# Fitting a nanobody to a fructose-specific IIA protein

An arginine projects from a helix of the target, offering a positive charge beside a stretch of leucine, alanine and isoleucine. What should a binder place against such a surface? The target is the fructose-specific IIA component of the phosphotransferase system (PTS) from Bacillota, and the binder is a nanobody. Every structure and binding effect described here is computed rather than measured.

Target sequence: MEIIELFDESTMNLNLQGETKDQIIEEMVTLLDEGGVLADKDDYKKAIYAREEQSSTGLGFDIAIPHAKTAAVKTARVAFGKSDKGFDFGAEDGTKAHLIFMIAATDTDSNLHLQALATLSRNLIKADFRAKLLAANTAGEVMDVLKTL

Starting nanobody: EVQLVESGGGVVQPGGSLRLSCAASGFAFRYYLMSWVRQAPGKGPEWVSSIIGNPVDILYADSVKGRFTISRDNSKNTLYLQMNSLRPEDTALYYCARDVGSKEQVLEFFSGDHSSQGTLVTVSS

Folding the sequences together gives this model.
């Protein structure tokens, strides 16, 4: 499975409004739920917080990649979010994030979420790749950048 | 050139422990998914565990949960597997692998020409 198959324009929000970590997580979980990929929105959100309690998923470099593998996901998906003002997601380098990828993985014997994490992380450390995402103004433009993965 | 060199295998009694190491070179180790995979004689290949270091996440095969611990030291470019409560069915040739996380990727790893010889773990009385 190619990572691009995990993205869809229906689960992209280029104008996140949240100011806090909790507000951003709520916006992103709602995006996934409205995209029809969650069997249980509240249980998925609990799984996201359970993972965040282990260690921050703020990557640094303007990026957060919260993720969970749970039975509350019925269709694997990566939601994309962008915030012009930025938000604190607990990155170890102390920077705010402007880009967020929320990974929803089904509770199967699949390593899909780790594969998505690895591919995203390797590309998101590249300044050119981040710049293209930050410059995108539509979900279609975001998809065009993600197709280069 | 990407190089992965496994070590730490040996012969151990059931219930014993071993710690495997994998020295990595030729790539930016910190940013790659690293995995342990294994193949027992006459059996299909098996994914054991994977770790990504930023953001940190770890996954284990059900057969090893609670007994094996994967870890990495990014300053030394080294991947580890602490194996406790070893069983005869853990007997296998163990390999470290970069970017191997799906069953399809495990099959490709073992059907291709991989650059390492692995490290042999034998659990017997």
């Amino acid at each position: 499975m190619e990572i691009i198959e995990l993205f869809d324009e229906s689960t992209m929000n280029l104008n996140l409004q949240g100011e806090t970590k909790d507000q951003i997580i709520e916006e992103m979980v709602t995006l996934l739920d409205e995209g029809g990929v969650l069997a249980d929105k509240d249980d998925y959100k609990k799984a996201i917080y359970a993972r965040e309690e282990q260690s921050s998923t703020g990557l640094g470099f303007d990026i957060a990649i919260p993720h969970a593998k749970t039975a509350a996901v019925k269709t694997a998906r990566v939601a994309f979010g962008k915030s012009d003002k930025g938000f604190d997601f607990g990155a170890e380098d102390g920077t705010k994030a402007h880009l967020i990828f929320m990974i929803a993985a089904t509770d199967t014997d699949s390593n899909l979420h780790l594969q998505a994490l690895a591919t995203l992380s390797r590309n998101l450390i590249k300044a050119d790749f981040r710049a293209k995402l930050l410059a995108a103004n539509t979900a279609g433009e975001v998809m065009d950048v993600l197709k280069t993965l | 050139e990407v190089q992965l060199v496994e070590s730490g295998g040996g012969v151990v009694q059931p219930g014993g422990s071993l710690r495997l190491s994998c020295a990595a070179s030729g790539f930016a180790f910190r940013y790659y998914l690293m995995s342990w995979v294994r193949q027992a004689p006459g059996k299909g290949p098996e994914w054991v565990s994977s770790i990504i270091g930023n953001p940190v996440d770890i996954l284990y095969a059900d057969s090893v949960k609670g007994r094996f611990t994967i870890s990495r030291d990014n300053s030394k470019n080294t991947l580890y597997l602490q194996m406790n409560s070893l069983r005869p069915e853990d007997t296998a040739l163990y390999y470290c692998a970069r970017d191997v996380g799906s069953k399809e990727q495990v099959l490709e790893f073992f059907s291709g020409d991989h650059s390492s010889q692995g490290t042999l773990v034998t659990v017997s009385s």

Numbering is sequential along each chain, with no antibody scheme. The arginine is R122, which initially forms a salt bridge with binder D99. Nearby, binder L33 and I52 cover target L114, L117 and A118. Each round mutates the baseline, meaning the best design so far.

## G101L/S102T

What happens when G101L/S102T enlarges two neighbouring loop residues? Predicted affinity rises. Binder G101 makes a backbone hydrogen bond to target N111, whereas leucine lies against N111, L114 and Q115. Binder T102 also settles on Q115, which serine only grazes, while binder Q105 loses its hydrogen bond there. Added nonpolar contact plausibly helps, though neither mutation is tested alone. Both carry forward.

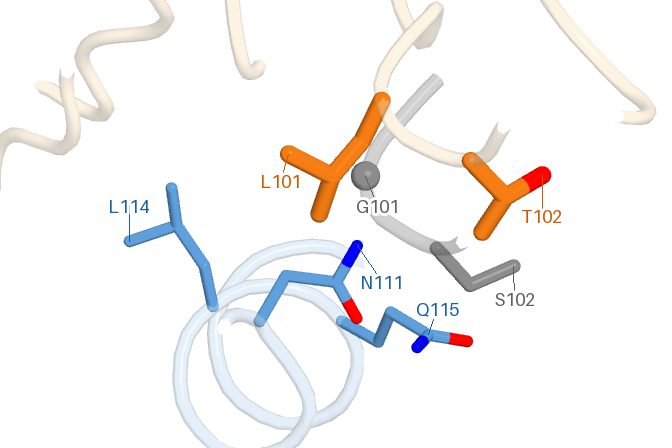
G101L/S102T beside target N111, L114 and Q115, with old side chains gray, new ones orange and target residues blue. The close-ups each come from a single predicted structure, whose polar contacts are dashed; the description keeps to bonds found in a majority of the models.

## P55G/T102S

How do the smaller residues of P55G/T102S fare? Computed binding goes down. Glycine gives up proline's contacts with target T57, I65, H67 and L117, and serine scarcely reaches Q115. Binder N54 loses its hydrogen bonds to the target, and a new salt bridge from binder D57 to target R51 apparently fails to compensate. The baseline stays.

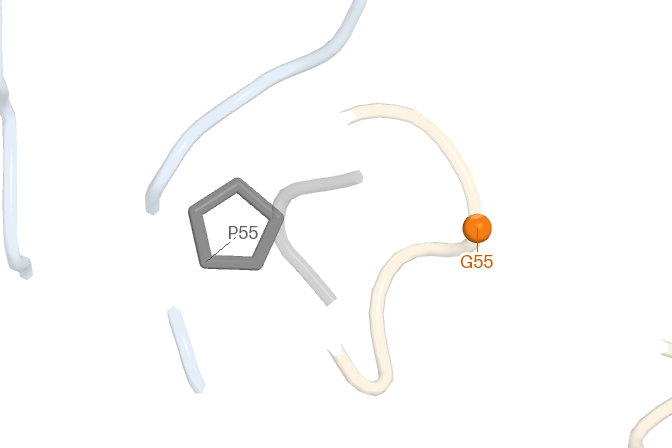
P55G, with the old binder laid onto the new pose.

## Y31V/I52W

Can Y31V/I52W trade an aromatic ring at one position for one at another? Predicted affinity falls sharply. In the baseline, binder Y31 rests on target L59, F61 and I125, and binder I52 on L117 and A118. The variant cannot be placed reliably, so lost coverage by valine and crowding by tryptophan are only possibilities. Neither is kept.

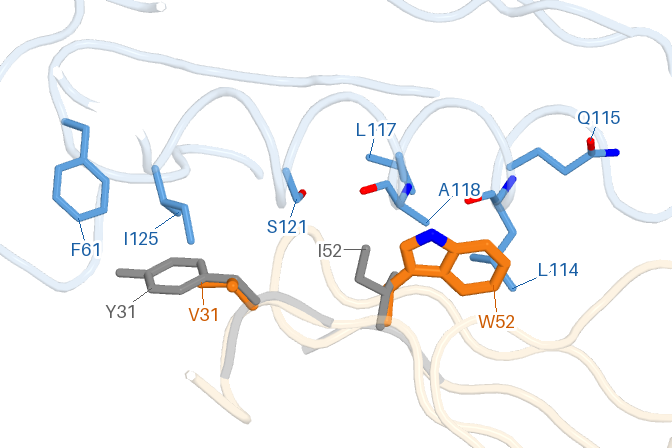
Y31V/I52W laid onto the earlier design's pose, near target F61, L117, A118 and I125.

## L33W/I52Q

What does the target helix make of L33W/I52Q? This is a far poorer predicted binder, with no dependable model of the complex. The original leucine and isoleucine cover target L114, L117 and A118. A bulky ring and a polar amide may suit that oily surface less well, and the aliphatic pair stays.

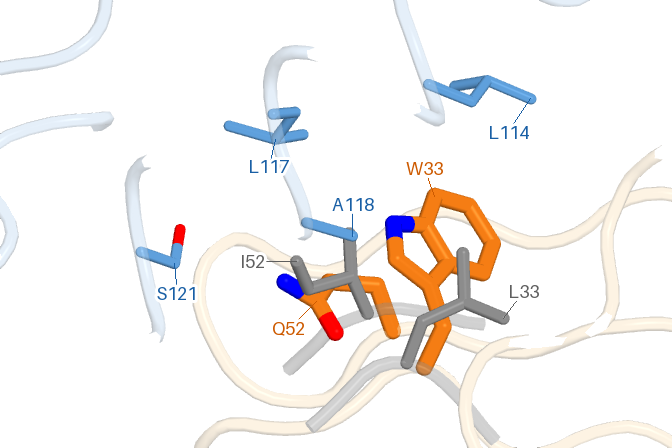
L33W/I52Q with target L114, L117, A118 and S121.

## S50T/L101W

Is there room for S50T/L101W? Computed binding goes down steeply, and the pair is dropped. Binder S50 only brushes target L114, while binder L101 already sits against N111, L114 and Q115. Enlarging both could overfill the space, but the variant's placement is too uncertain to confirm that.

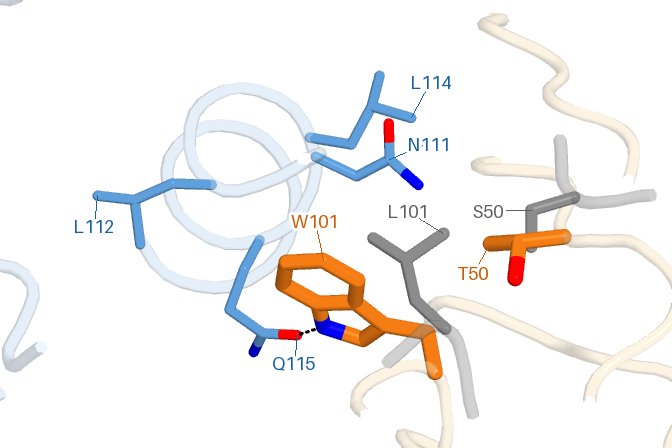
S50T/L101W with target N111, L112, L114 and Q115.

## Y31Q/L101S

Can the polar side chains of Y31Q/L101S serve here? The variant is predicted to bind much worse and finds no convincing position on the target. It removes the ring facing target L59, F61 and I125 together with the leucine facing L114, so lost hydrophobic contact is a reasonable inference. The baseline holds.

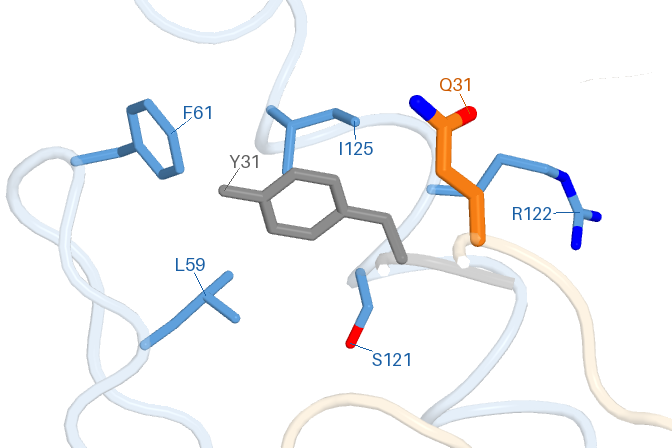
Y31Q with target L59, F61, S121, R122 and I125.

## A28P/P55Y

What if A28P/P55Y adds one proline and removes another? Predicted affinity is higher, and both mutations join the baseline. Binder P28 presses on target I125, which alanine hardly reaches. Binder Y55 keeps none of the old proline's contacts. Meanwhile binder V56 gains target Q54, binder D57 forms a salt bridge with R51, and binder N54 loses its hydrogen bonds.

The same neighbouring shifts accompany P55G/T102S, so they cannot by themselves explain the gain. The new contact with I125 may contribute.

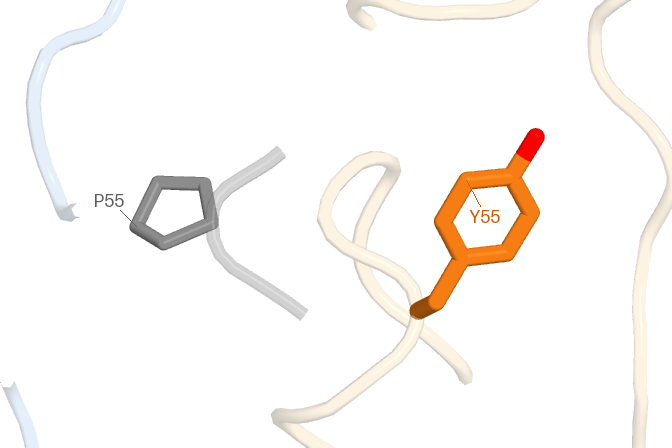
P55Y, with the old binder superimposed on the new pose.

## V56A/T102S

How much does the modest trimming of V56A/T102S matter? Predicted affinity falls a long way. Binder V56 lies against target R51 and Q54, and binder T102 against Q115, but their replacements only skim these partners. Binder L101 also loses contact with N111. The branched residues probably pack usefully against the carbon stems of polar side chains, and both are retained.

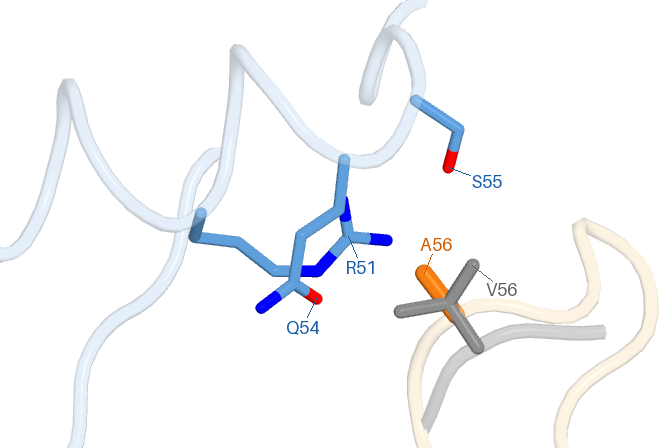
V56A with target R51, Q54 and S55.

## D99T/T102R

What follows when D99T/T102R makes the loop more positive? Predicted affinity is far lower, and no trustworthy complex emerges. Threonine cannot reproduce binder D99's salt bridge to target R122, and arginine puts a long, charged chain where binder T102 meets Q115. Either could be costly, and neither carries forward.

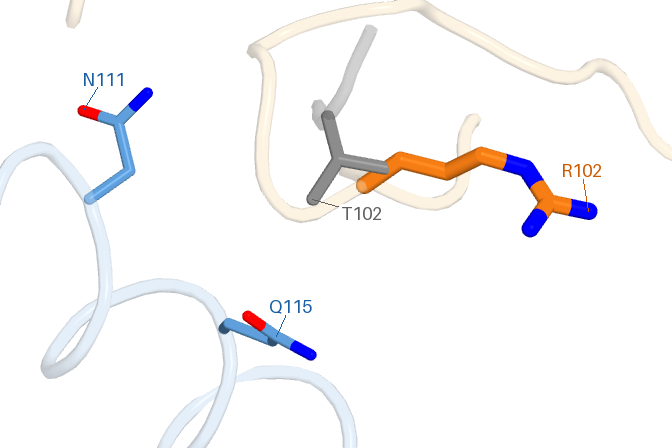
T102R with target N111 and Q115.

## Y31S/L59I

How does Y31S/L59I, one truncation and one change of branching, compare? It makes a much poorer predicted binder, whose orientation is unresolved. Serine probably cannot span target L59, F61 and I125 as tyrosine does. However, the binder's own L59 touches target N111, and reshaping it may share the blame. The baseline is unchanged.

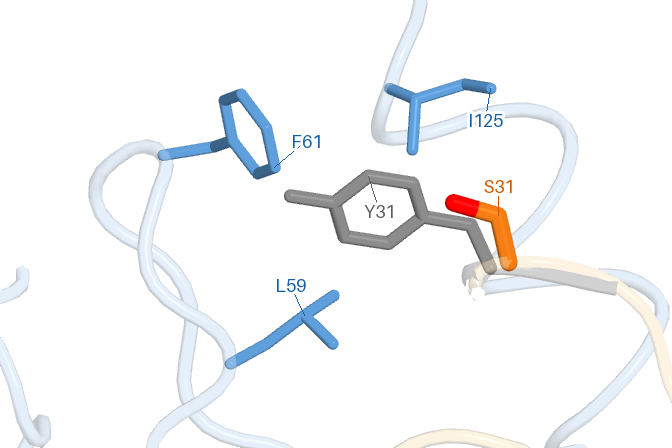
Y31S with target L59, F61 and I125.

## I52K/D99W

Does the interface accommodate I52K/D99W? Computed binding goes down heavily, so both mutations are discarded. With no reliable structure, only chemistry offers a reason. Lysine would bring charge to target L114, L117 and A118, where isoleucine sits, and tryptophan removes the acid that pairs with R122.

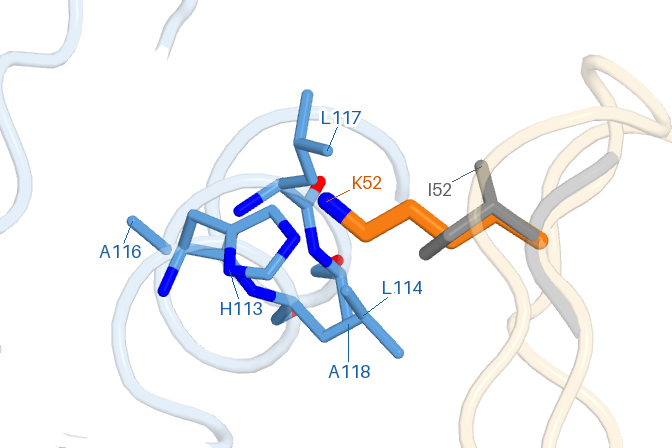
I52K laid onto the earlier design's pose, near target H113, L114, L117 and A118.

## Y55N/F109W

What comes of Y55N/F109W, which removes one aromatic side chain and enlarges another? Predicted affinity rises strongly, and this becomes the baseline. Neither position holds a lasting contact with the target before or after, although binder L59 gains one with target H113. The contacts do not explain so large a change or show which mutation matters.

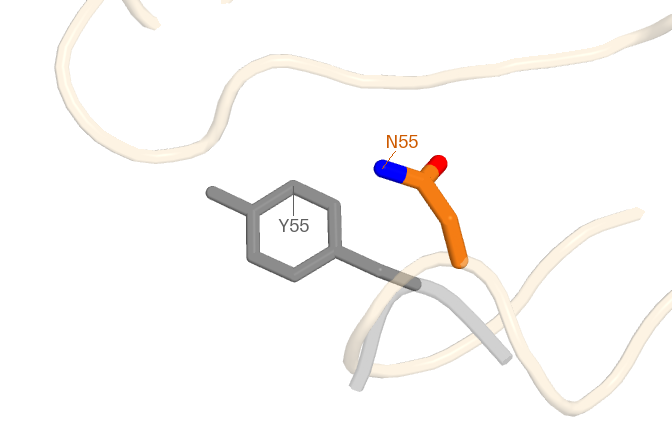
Y55N, with no target residue close enough to draw.

## D99E/L101H

Can D99E/L101H substitute a longer acid and a polar ring? The variant is predicted to bind far worse and is set aside. Glutamate keeps the salt bridge to target R122 but loses aspartate's packing against it. Histidine touches target N111 and Q115, with a backbone hydrogen bond to N111, yet loses L114. Binder T102 also slips from Q115, and binder Y31 loses its backbone hydrogen bond to S121. Preserving charge seems insufficient when the surrounding fit loosens.

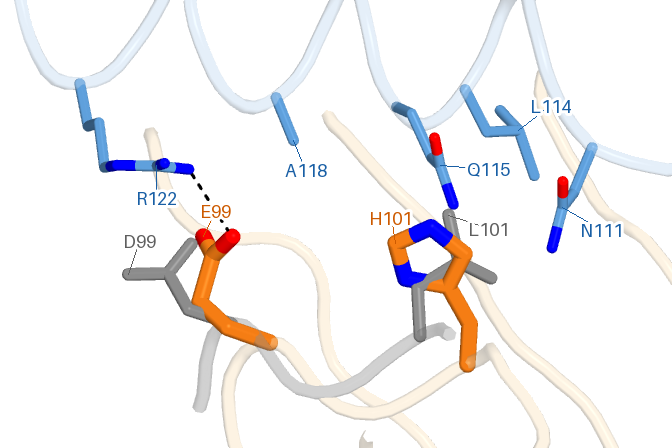
D99E/L101H with target N111, L114, Q115, A118 and R122.

## N54S/G112S

What do the two serines of N54S/G112S bring? Predicted affinity is about the same. Binder N54 only grazes target S55 and E92, whereas serine forms a hydrogen bond to S55. Binder position 112 makes no stable contact either way. The new bond may merely replace one with water, and the baseline stays.

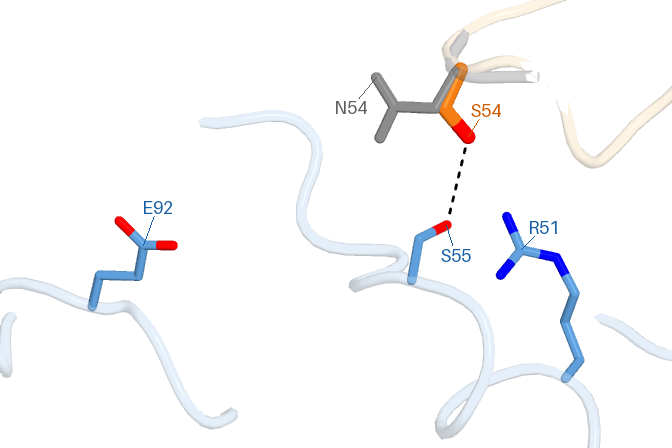
N54S with target R51, S55 and E92.

## N54R/L101A

Where does N54R/L101A land, lengthening one side chain and shortening another? Computed binding goes down markedly, and neither mutation is kept. Binder R54 turns a glancing contact with target E92 into a salt bridge. Alanine makes a backbone hydrogen bond to target N111 but abandons leucine's packing against N111, L114 and Q115. That loss probably outweighs the added charge pair.

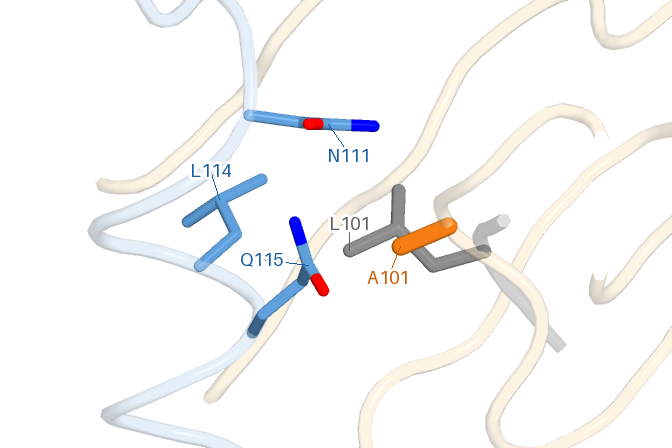
L101A with target N111, L114 and Q115.

## What the target asks of a binder

The best design overall comes from the Y55N/F109W round. It carries A28P/P55N/G101L/S102T/F109W relative to the start and is predicted to bind far better.

Final nanobody: EVQLVESGGGVVQPGGSLRLSCAASGFPFRYYLMSWVRQAPGKGPEWVSSIIGNNVDILYADSVKGRFTISRDNSKNTLYLQMNSLRPEDTALYYCARDVLTKEQVLEWFSGDHSSQGTLVTVSS

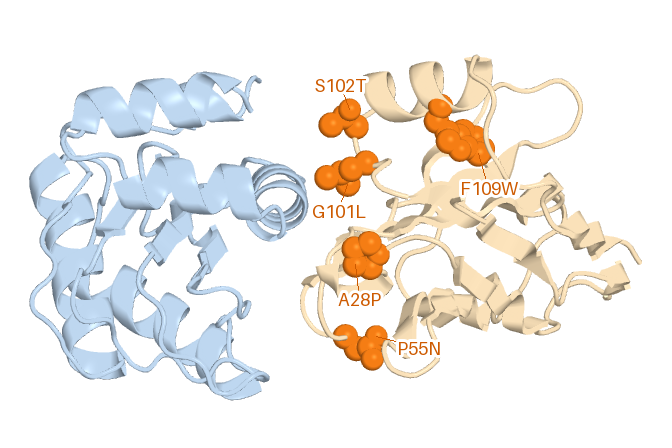
The final complex, with the target pale blue, the binder pale orange and side chains that differ from the start as orange spheres.

The predictions favor medium-sized aliphatic side chains over target L114, L117 and A118, supplied by binder L33, I52, L59 and L101. They favor an aromatic residue at binder position 31 against target L59, F61 and I125, with binder P28 alongside. Small branched residues, binder V56 and T102, suit the polar rim at target R51, Q54 and Q115.

Short acids meet the target's arginines: binder D99 pairs with R122, and binder D57, never mutated here, pairs with R51 and hydrogen bonds to H67. Binder N55 and W109 are favored together, for reasons the contacts leave open.

Because mutations come in pairs, each single-position preference is an inference. Taken together, the predictions argue against bulky or polar replacements over the hydrophobic helix face, against trimming side chains that already fit, and against giving up that fit for an extra hydrogen bond or salt bridge.